# Shaping a minibinder for a pyrophosphokinase

An arginine follows a histidine and a proline in a loop of the target, offering a positive charge beside two rings. The target is an alphaproteobacterial 2-amino-4-hydroxy-6-hydroxymethyldihydropteridine pyrophosphokinase, and the binder is a 77-residue helical protein.

Target: MSNQIIIGIGGNINSEDGTHPVKICNKAICSLQQYSIKVKKQSKWYNSEAIPKSDQPNFFNCVVIAKTKLNENDVLETLHKIEEKFGRTRDKINDPRSIDLDLIDYSNKVCKNNKLIIPHPRAHLRKFVMGPLAEINPDWMHPILKVNVLDILKKLDKQKLEEASI

Starting binder: QAFSEYSEEELKEAAYYFKYYIFDDEKEGKGFSLEEAYFQFSNFSPSQLRIIFEYFPPDEEYKAFFEALLKELEKRQ

Predicted structure:
């Protein structure tokens, strides 16, 4: 049986060759199927401010809904591998990454152990996750809070989020 | 404000879900601000929060944090 998962994607840095962060992120999204993660829906791209606030450029964010037979830990490991593949600079292993792939939800289950907390424990605090999620799954219910994504968004009005002009 | 109804088992699950992340700064490298805690717990009534925090270890840091949070929630409601 396939599991439905929700992945948050973000990036704010051009690649070494000047490739726009959205293009880098879209390549990472396309590569998911090579790892047994089949994307079913993808939100529009949005601009958001860094959280916490910093001198970094604004982020581009989207959310995808996908299907997979991988368990939670294998999904996290896969997302980490993709982050390294598309985020590393050439010939440097410790450089900052230009993209983030976050596991937001796994089959609407509550998973907790010493290494893994699902749903992502800060996703509901972040408009750059909840906004795009509400676009593609407005019926999503937080399995701990028992609150619909649209009601979560009402509490996030002070955060800036707008569709990206790409 | 109407609060969601939670069973005692649901409140216990919420307590376990939040316990490690409130005071774990591994991902963000930082402790948990009162403002962030307000948003984490704003869907729970004060009585529900008292039940949730009964599942936390009985130490002074958690108790002080809990009392500050309850005060802030009552002030903002």
């Amino acid at each position: 049986m396939s599991n439905q998962i929700i992945i948050g994607i973000g990036g704010n840095i051009n690649s070494e060759d000047g490739t726009h962060p959205v293009k880098i992120c879209n390549k990472a999204i396309c590569s998911l199927q090579q790892y047994s993660i089949k994307v079913k829906k993808q939100s529009k791209w949005y601009n958001s401010e860094a959280i916490p606030k910093s001198d970094q450029p604004n982020f581009f964010n989207c959310v995808v809904i996908a299907k997979t037979k991988l368990n939670e830990n294998d999904v996290l490991e896969t997302l980490h591998k993709i982050e390294e593949k598309f985020g590393r600079t050439r010939d440097k292993i410790n450089d900052p990454r230009s993209i983030d792939l976050d596991l937001i939800d796994y089959s609407n289950k509550v998973c907790k152990n010493n290494k893994l907390i699902i749903p992502h424990p800060r996703a509901h605090l972040r408009k750059f996750v909840m906004g795009p999620l509400a676009e593609i799954n407005p019926d999503w219910m937080h399995p701990i809070l028992k609150v619909n994504v649209l009601d979560i968004l009402k509490k996030l009005d002070k955060q800036k989020l707008e569709e990206a002009s790409i | 404000q109407a609060f969601s109804e939670y069973s005692e088992e649901e409140l216990k699950e919420a307590a376990y879900y939040f316990k490690y992340y409130i005071f774990d700064d591994e991902k963000e490298g930082k402790g948990f601000s009162l403002e962030e805690a307000y948003f984490q717990f704003s869907n729970f009534s004060p009585s529900q929060l008292r039940i949730i925090f009964e599942y936390f270890p009985p130490d002074e840091e958690y108790k002080a944090f809990f009392e500050a949070l309850l005060k802030e929630l009552e002030k903002r409601q």

All structures, and all judgments of whether binding rises, falls or holds, are computed rather than measured. Each round makes substitutions in the reference, the best binder so far.

## The binder's first two helices

Is E28D+E36Y+Q40L neutral for binding? Loop residue E28 and second-helix residues E36 and Q40 have no known partners, since the starting binder cannot be placed reliably.

Result: No, it is predicted to be detrimental. The variant's placement is also uncertain, so contacts offer no explanation.

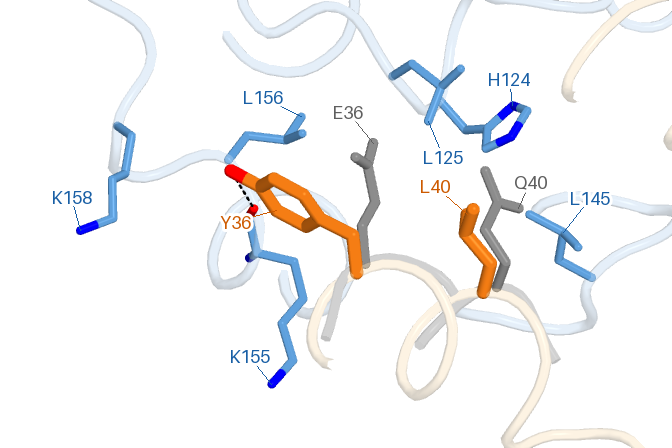
Q40L and E36Y near target H124, L125 and K155, with the old binder overlaid on the new pose (old side chains gray, new orange, target blue). Only one of the repeated predictions is pictured each time, with dashes for its possible hydrogen bonds; the text follows the consensus of the predictions, so the two can differ.

Is A14S+Y21M+E36A positive, negative or null for affinity? A14 and Y21, in the first helix, likewise lack assignable contacts.

Result: Negative, by prediction. Again, no dependable pose emerges.

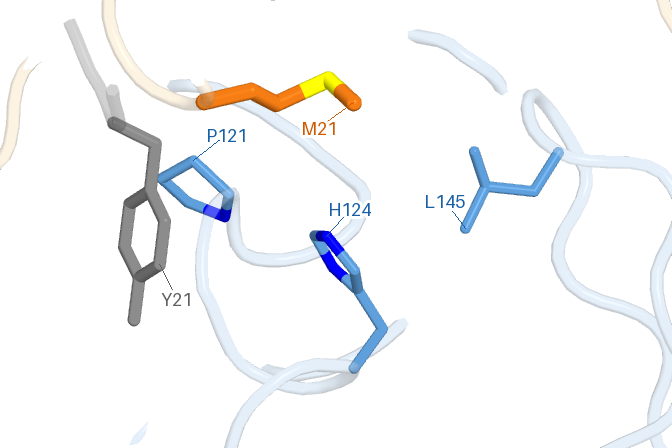
Y21M near target P121, H124 and L145, with the old binder overlaid on the new pose.

Would E13D+F39H+F44N bind less well than the reference? The positions lie in the first helix, second helix and following loop, with partners unknown.

Result: Yes, it is expected to bind less well. Two phenyl rings are lost, but no reliable pose shows whether that matters.

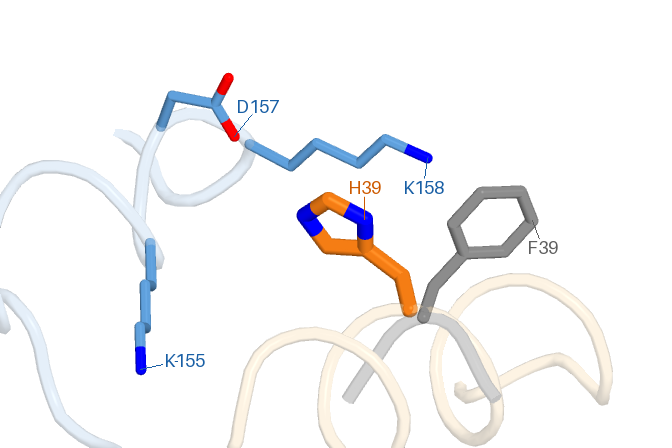
F39H near target K155, D157 and K158, with the old binder overlaid on the new pose.

## The binder's N-terminal loop and second helix

Is S4P affinity-enhancing, affinity-reducing or neutral? S4, in the opening loop, has no established contact.

Result: Affinity-enhancing in the model, and it becomes the reference. A credible pose appears, with P4 against target K146. Proline may stiffen the loop in a useful shape.

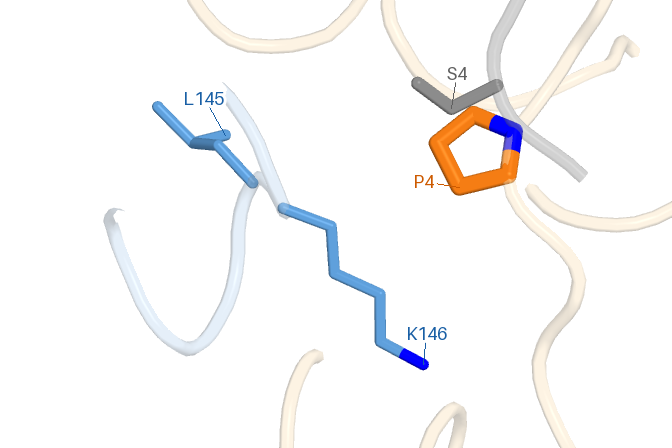
S4P beside target L145 and K146.

Which binds more strongly, Y6Q or the reference? Y6 hydrogen-bonds to the backbone of target I144 and L145 and rests on K146.

Result: The reference, by prediction. The pose turns uncertain, suggesting that tyrosine's reach and packing help anchor this version of the binder.

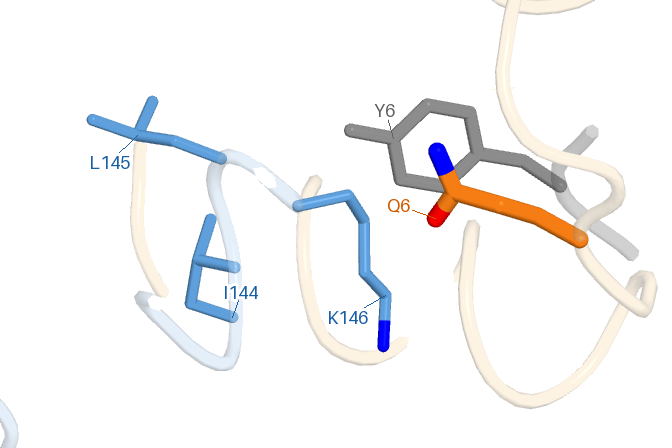
Y6Q beside target I144, L145 and K146.

How does E5P+F39V+F44L compare with the reference? E5's backbone hydrogen-bonds to target K146, F39 lies against target L125, K155 and L156, and F44 grazes target I144 and L145.

Result: Its predicted affinity falls far short, and no reliable pose remains. Restricting the backbone or shrinking either aromatic side chain could be responsible.

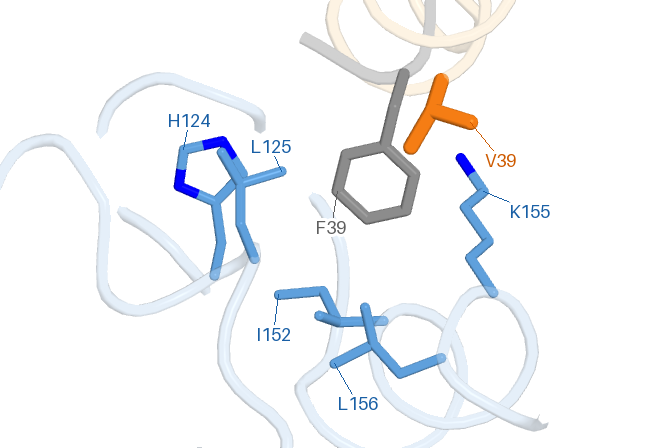
F39V near target H124, L125, K155 and L156.

Is Q40T a neutral change? Q40 touches and hydrogen-bonds to target H124.

Result: No, it is predicted to be greatly beneficial and is carried forward. T40 keeps both interactions, and its shorter side chain may let the helix seat better. Binder E36 gains a salt bridge to target R122, F32 meets that arginine, and F18 reaches target L145, although E13 loses its bridge to target K112.

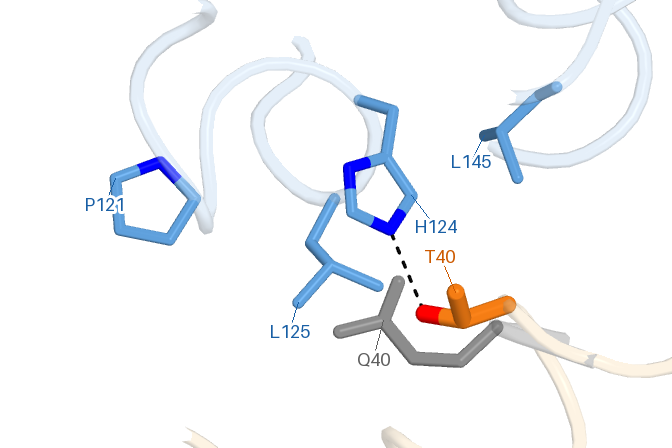
Q40T near target P121, H124 and L125.

## Around target K112 and R122

How would you rate Y20N for affinity? Y20, in the first helix, leans on target K112.

Result: Null, most likely, in the model, so Y20 stays. N20 only brushes target I117, suggesting that the ring contributes little at this stage.

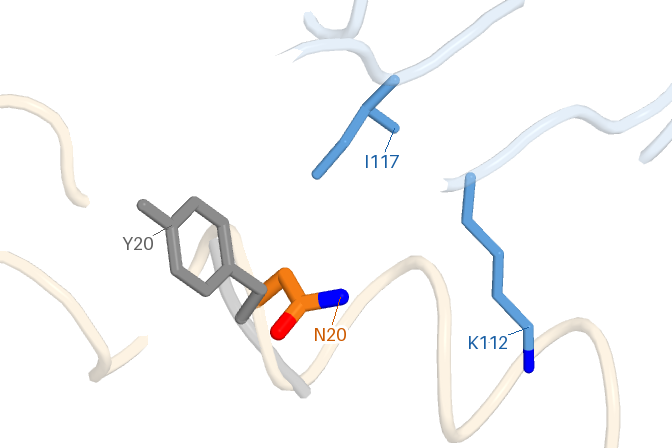
Y20N near target K112 and I117.

Would E36S bind less well than the reference? E36 forms a salt bridge with target R122 and touches target L125.

Result: Yes, weaker binding is predicted. Serine keeps the L125 contact but cannot pair charges, and binder K30 and F32 also lose their hold on R122. The glutamate probably organizes this patch.

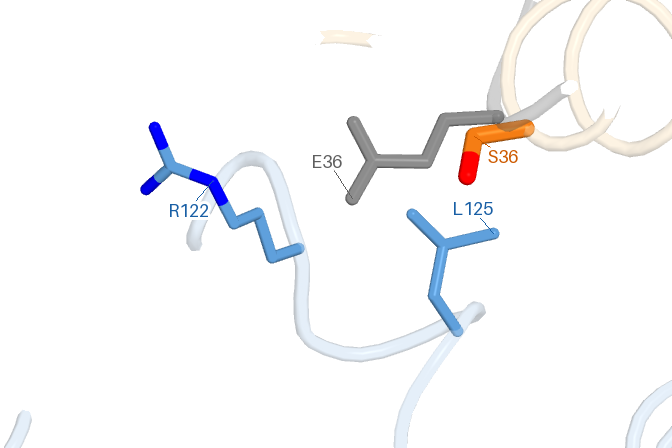
E36S beside target R122 and L125.

How should P4Y+G31E+F32M be classified? P4 rests on target K146. In the central loop, G31's backbone hydrogen-bonds to target R122, while F32 covers R122 and L125.

Result: Neutral by prediction, and not adopted. Y4 still meets K146, but E31 and M32 scarcely reach R122, and some contacts elsewhere disappear. The contacts do not explain the tie.

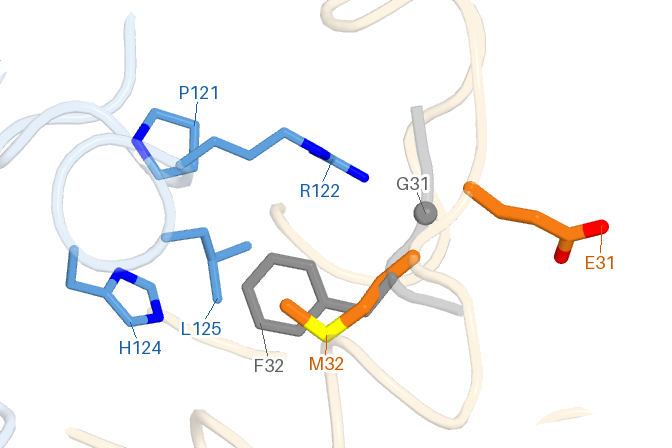
F32M and G31E near target P121, R122 and L125.

## Along the binder's helical face

Which ranks higher, Y6Q+Y16E+N43H or the reference? Y6 holds the target's I144–K146 stretch, Y16 skims target K112, and second-helix N43 touches target V147 and hydrogen-bonds to K155.

Result: The variant appears stronger in the model and takes over. H43 lies against target L145, V147 and K155, Q6 and binder E10 touch K146, and E16 only skims K112. Histidine's broader packing may help, though it is not tested separately. Y6Q lost on its own earlier, so its effect may depend on context.

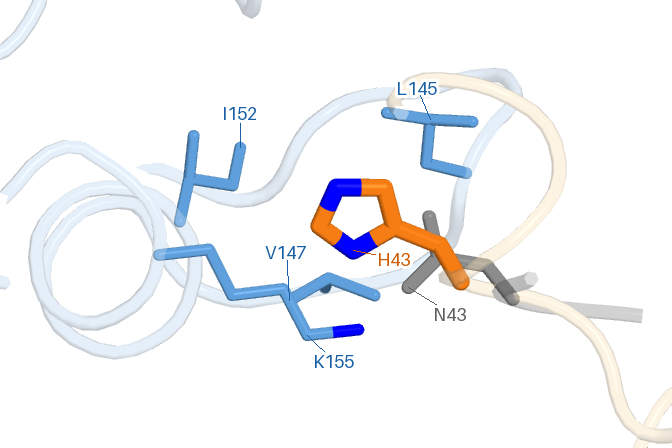
N43H among target L145, V147, I152 and K155.

How does Y20K+A37L+S42D compare in affinity? Y20 touches target K112. In the second helix, A37 has no lasting partner, and S42 hydrogen-bonds to target K155 through backbone and side chain.

Result: It closely matches the reference in prediction and is set aside. K20 contacts target I117, L37 stays unengaged, and D42 forms a salt bridge with K155. Packing lost by binder E13, F18 and F39 may offset the gains.

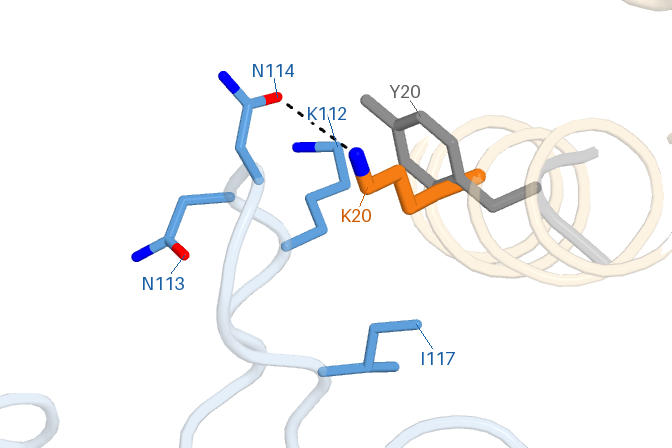
Y20K near target K112, N114 and I117.

Does Y21A+G31S+S42D leave binding unchanged? Y21 lies on target I117 and P121, G31's backbone bonds to target R122, and S42 bonds to target K155.

Result: No, it is predicted to be beneficial, and all three substitutions are kept. A21 and S31 make only glancing contact, while D42 bridges to K155. Binder Y17 gains target V110, and Y20 gains target N113 and N114. Less bulk at 21 may let the helix settle, but credit cannot be apportioned.

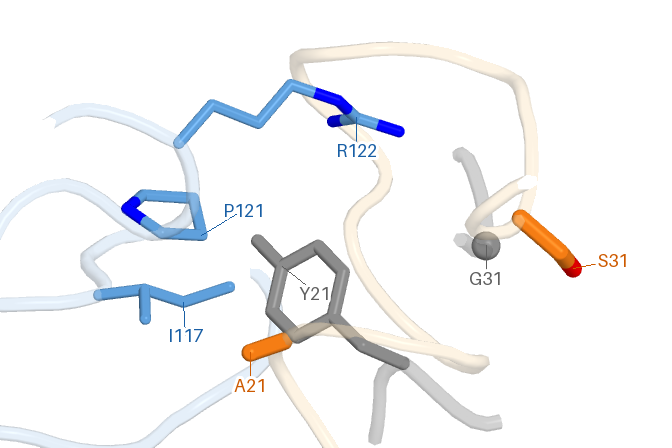
Y21A and G31S near target I117, P121 and R122.

Is E28A+T40I+F44I positive, negative or null? E28 pairs with target R122, T40 hydrogen-bonds to target H124, and F44 rests on target L145.

Result: Strongly negative for predicted affinity, with no trustworthy pose. A charge, a hydroxyl and an aromatic ring vanish together, and any of those losses could matter.

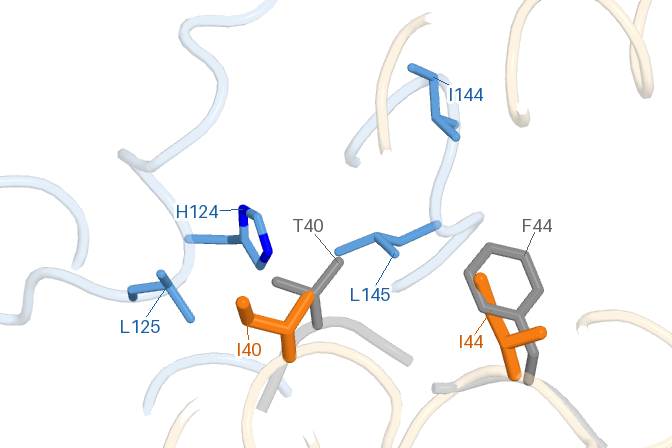
T40I and F44I near target H124, L125 and L145.

## The binder's central loop and the helix before it

Would E9D+K27R+K30R bind less well? First-helix E9 has no lasting contact. In the loop, K27 grazes target D102 and N114, and K30 grazes target R122.

Result: No, it is expected to bind better and becomes the reference. R27 stacks against and hydrogen-bonds to target H80 and forms salt bridges with target E83 and D102. D9 stays unengaged, and R30 sits near the like-charged R122. Arginine's broad, charged tip at 27 is the likeliest contributor, though it is not isolated.

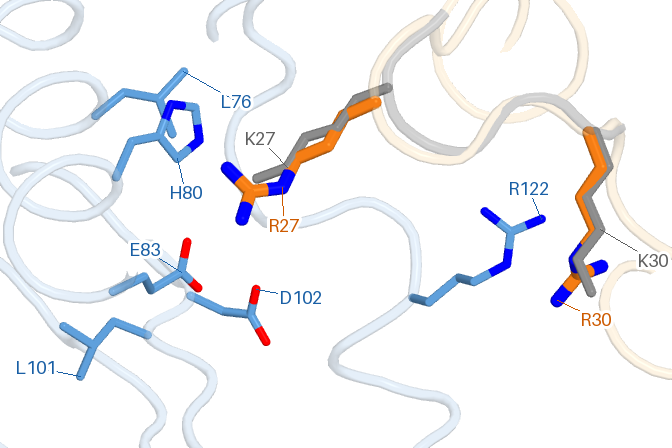
K27R and K30R near target H80, E83, D102 and R122.

Does Y20K+F39I+Y55K enhance, reduce or preserve affinity? Y20 now spans target K112, N113, N114 and I117. F39 brushes target H124, L125 and K155, and third-helix Y55 has no steady partner.

Result: It reduces predicted affinity. I39 touches L125 and K55 stays unengaged. K20 retains K112 and I117 and hydrogen-bonds to N114, but binder E16 loses its bridge to K112, and E26 its hydrogen bonds to N114. Lysine may disturb a network that was less developed when replacing Y20 was tolerated.

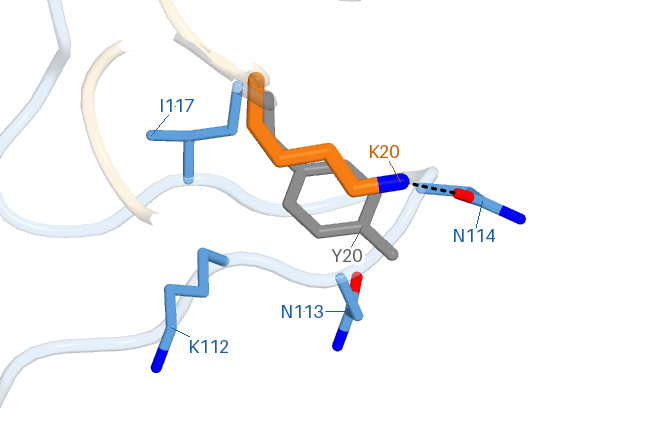
Y20K beside target K112, N113, N114 and I117.

Which is the stronger binder, D24Q or the reference? D24, ending the first helix, lightly touches target N114.

Result: Neither, as they look equivalent in the model, and D24 stays. Q24 is just as marginal, so the charge here probably matters little.

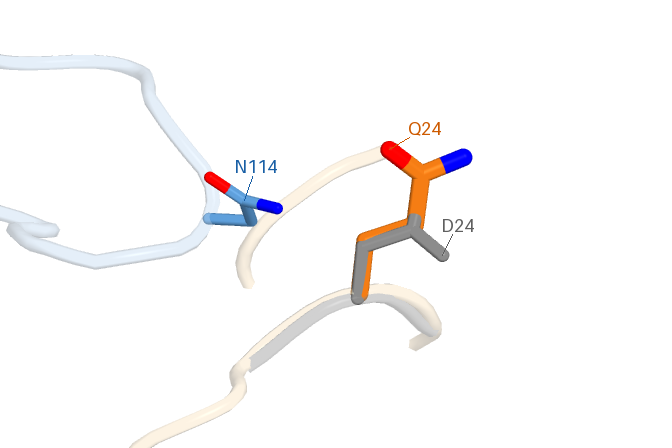
D24Q beside target N114.

How does Y20K+D24Q+F66K measure up? Y20 covers target K112–N114 and I117, D24 grazes N114, and fourth-helix F66 has no steady target contact.

Result: It falls short of the reference in predicted affinity. Q24 and K66 are unengaged. K20 touches K112 and bonds to N114, while the same E16 and E26 interactions disappear again. That repetition points to Y20K, although removing F66 might also affect the fold.

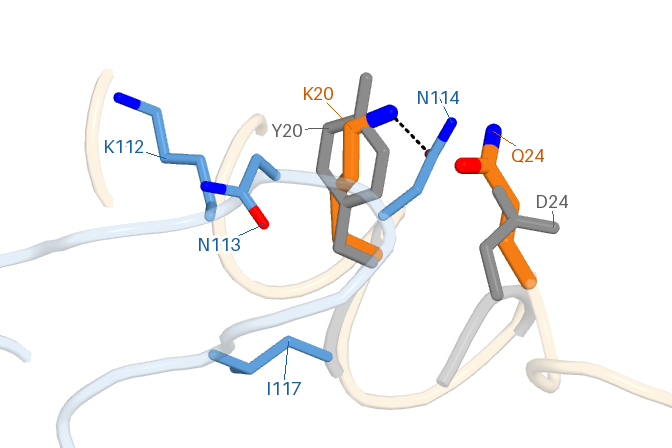
Y20K and D24Q near target K112, N113, N114 and I117.

## The whole interface

The best design is the one produced by E9D+K27R+K30R, which also carries S4P, Y6Q, Y16E, Y21A, G31S, Q40T, S42D and N43H. It has a confident modelled interface and is predicted to bind far better than the start.

Final binder: QAFPEQSEDELKEAAEYFKYAIFDDEREGRSFSLEEAYFTFDHFSPSQLRIIFEYFPPDEEYKAFFEALLKELEKRQ

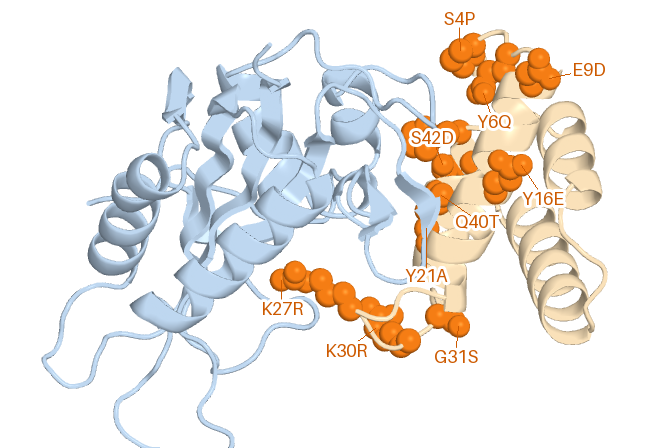
The final complex, with target pale blue, binder pale orange and side chains that differ from the start as orange spheres.

What does this target want? The clearest predicted preferences come from single substitutions: a short, hydrogen-bonding threonine at binder 40 against target H124, glutamate at 36 against target R122, and proline rather than serine at 4 beside target K146.

With less direct support, the predictions favor complementary charges: acidic binder residues at 25 and 28 for target R122, at 10 for K146, at 16 for K112 and at 42 for K155, plus arginine at 27 for target H80, E83 and D102. Binder E26 supplies hydrogen bonds to target N114. Rings provide much of the packing, with binder Y17 on target V110, I117 and P119, Y20 along K112–N114, F32 on P121 and R122, and H43 and F44 on L145. Alanine suffices at 21.

The predictions argue against removing the charge at 36. From combined substitutions, they also caution against purely hydrophobic side chains at 40, replacing F39 or F44, and lysine at 20 once the surrounding network has formed.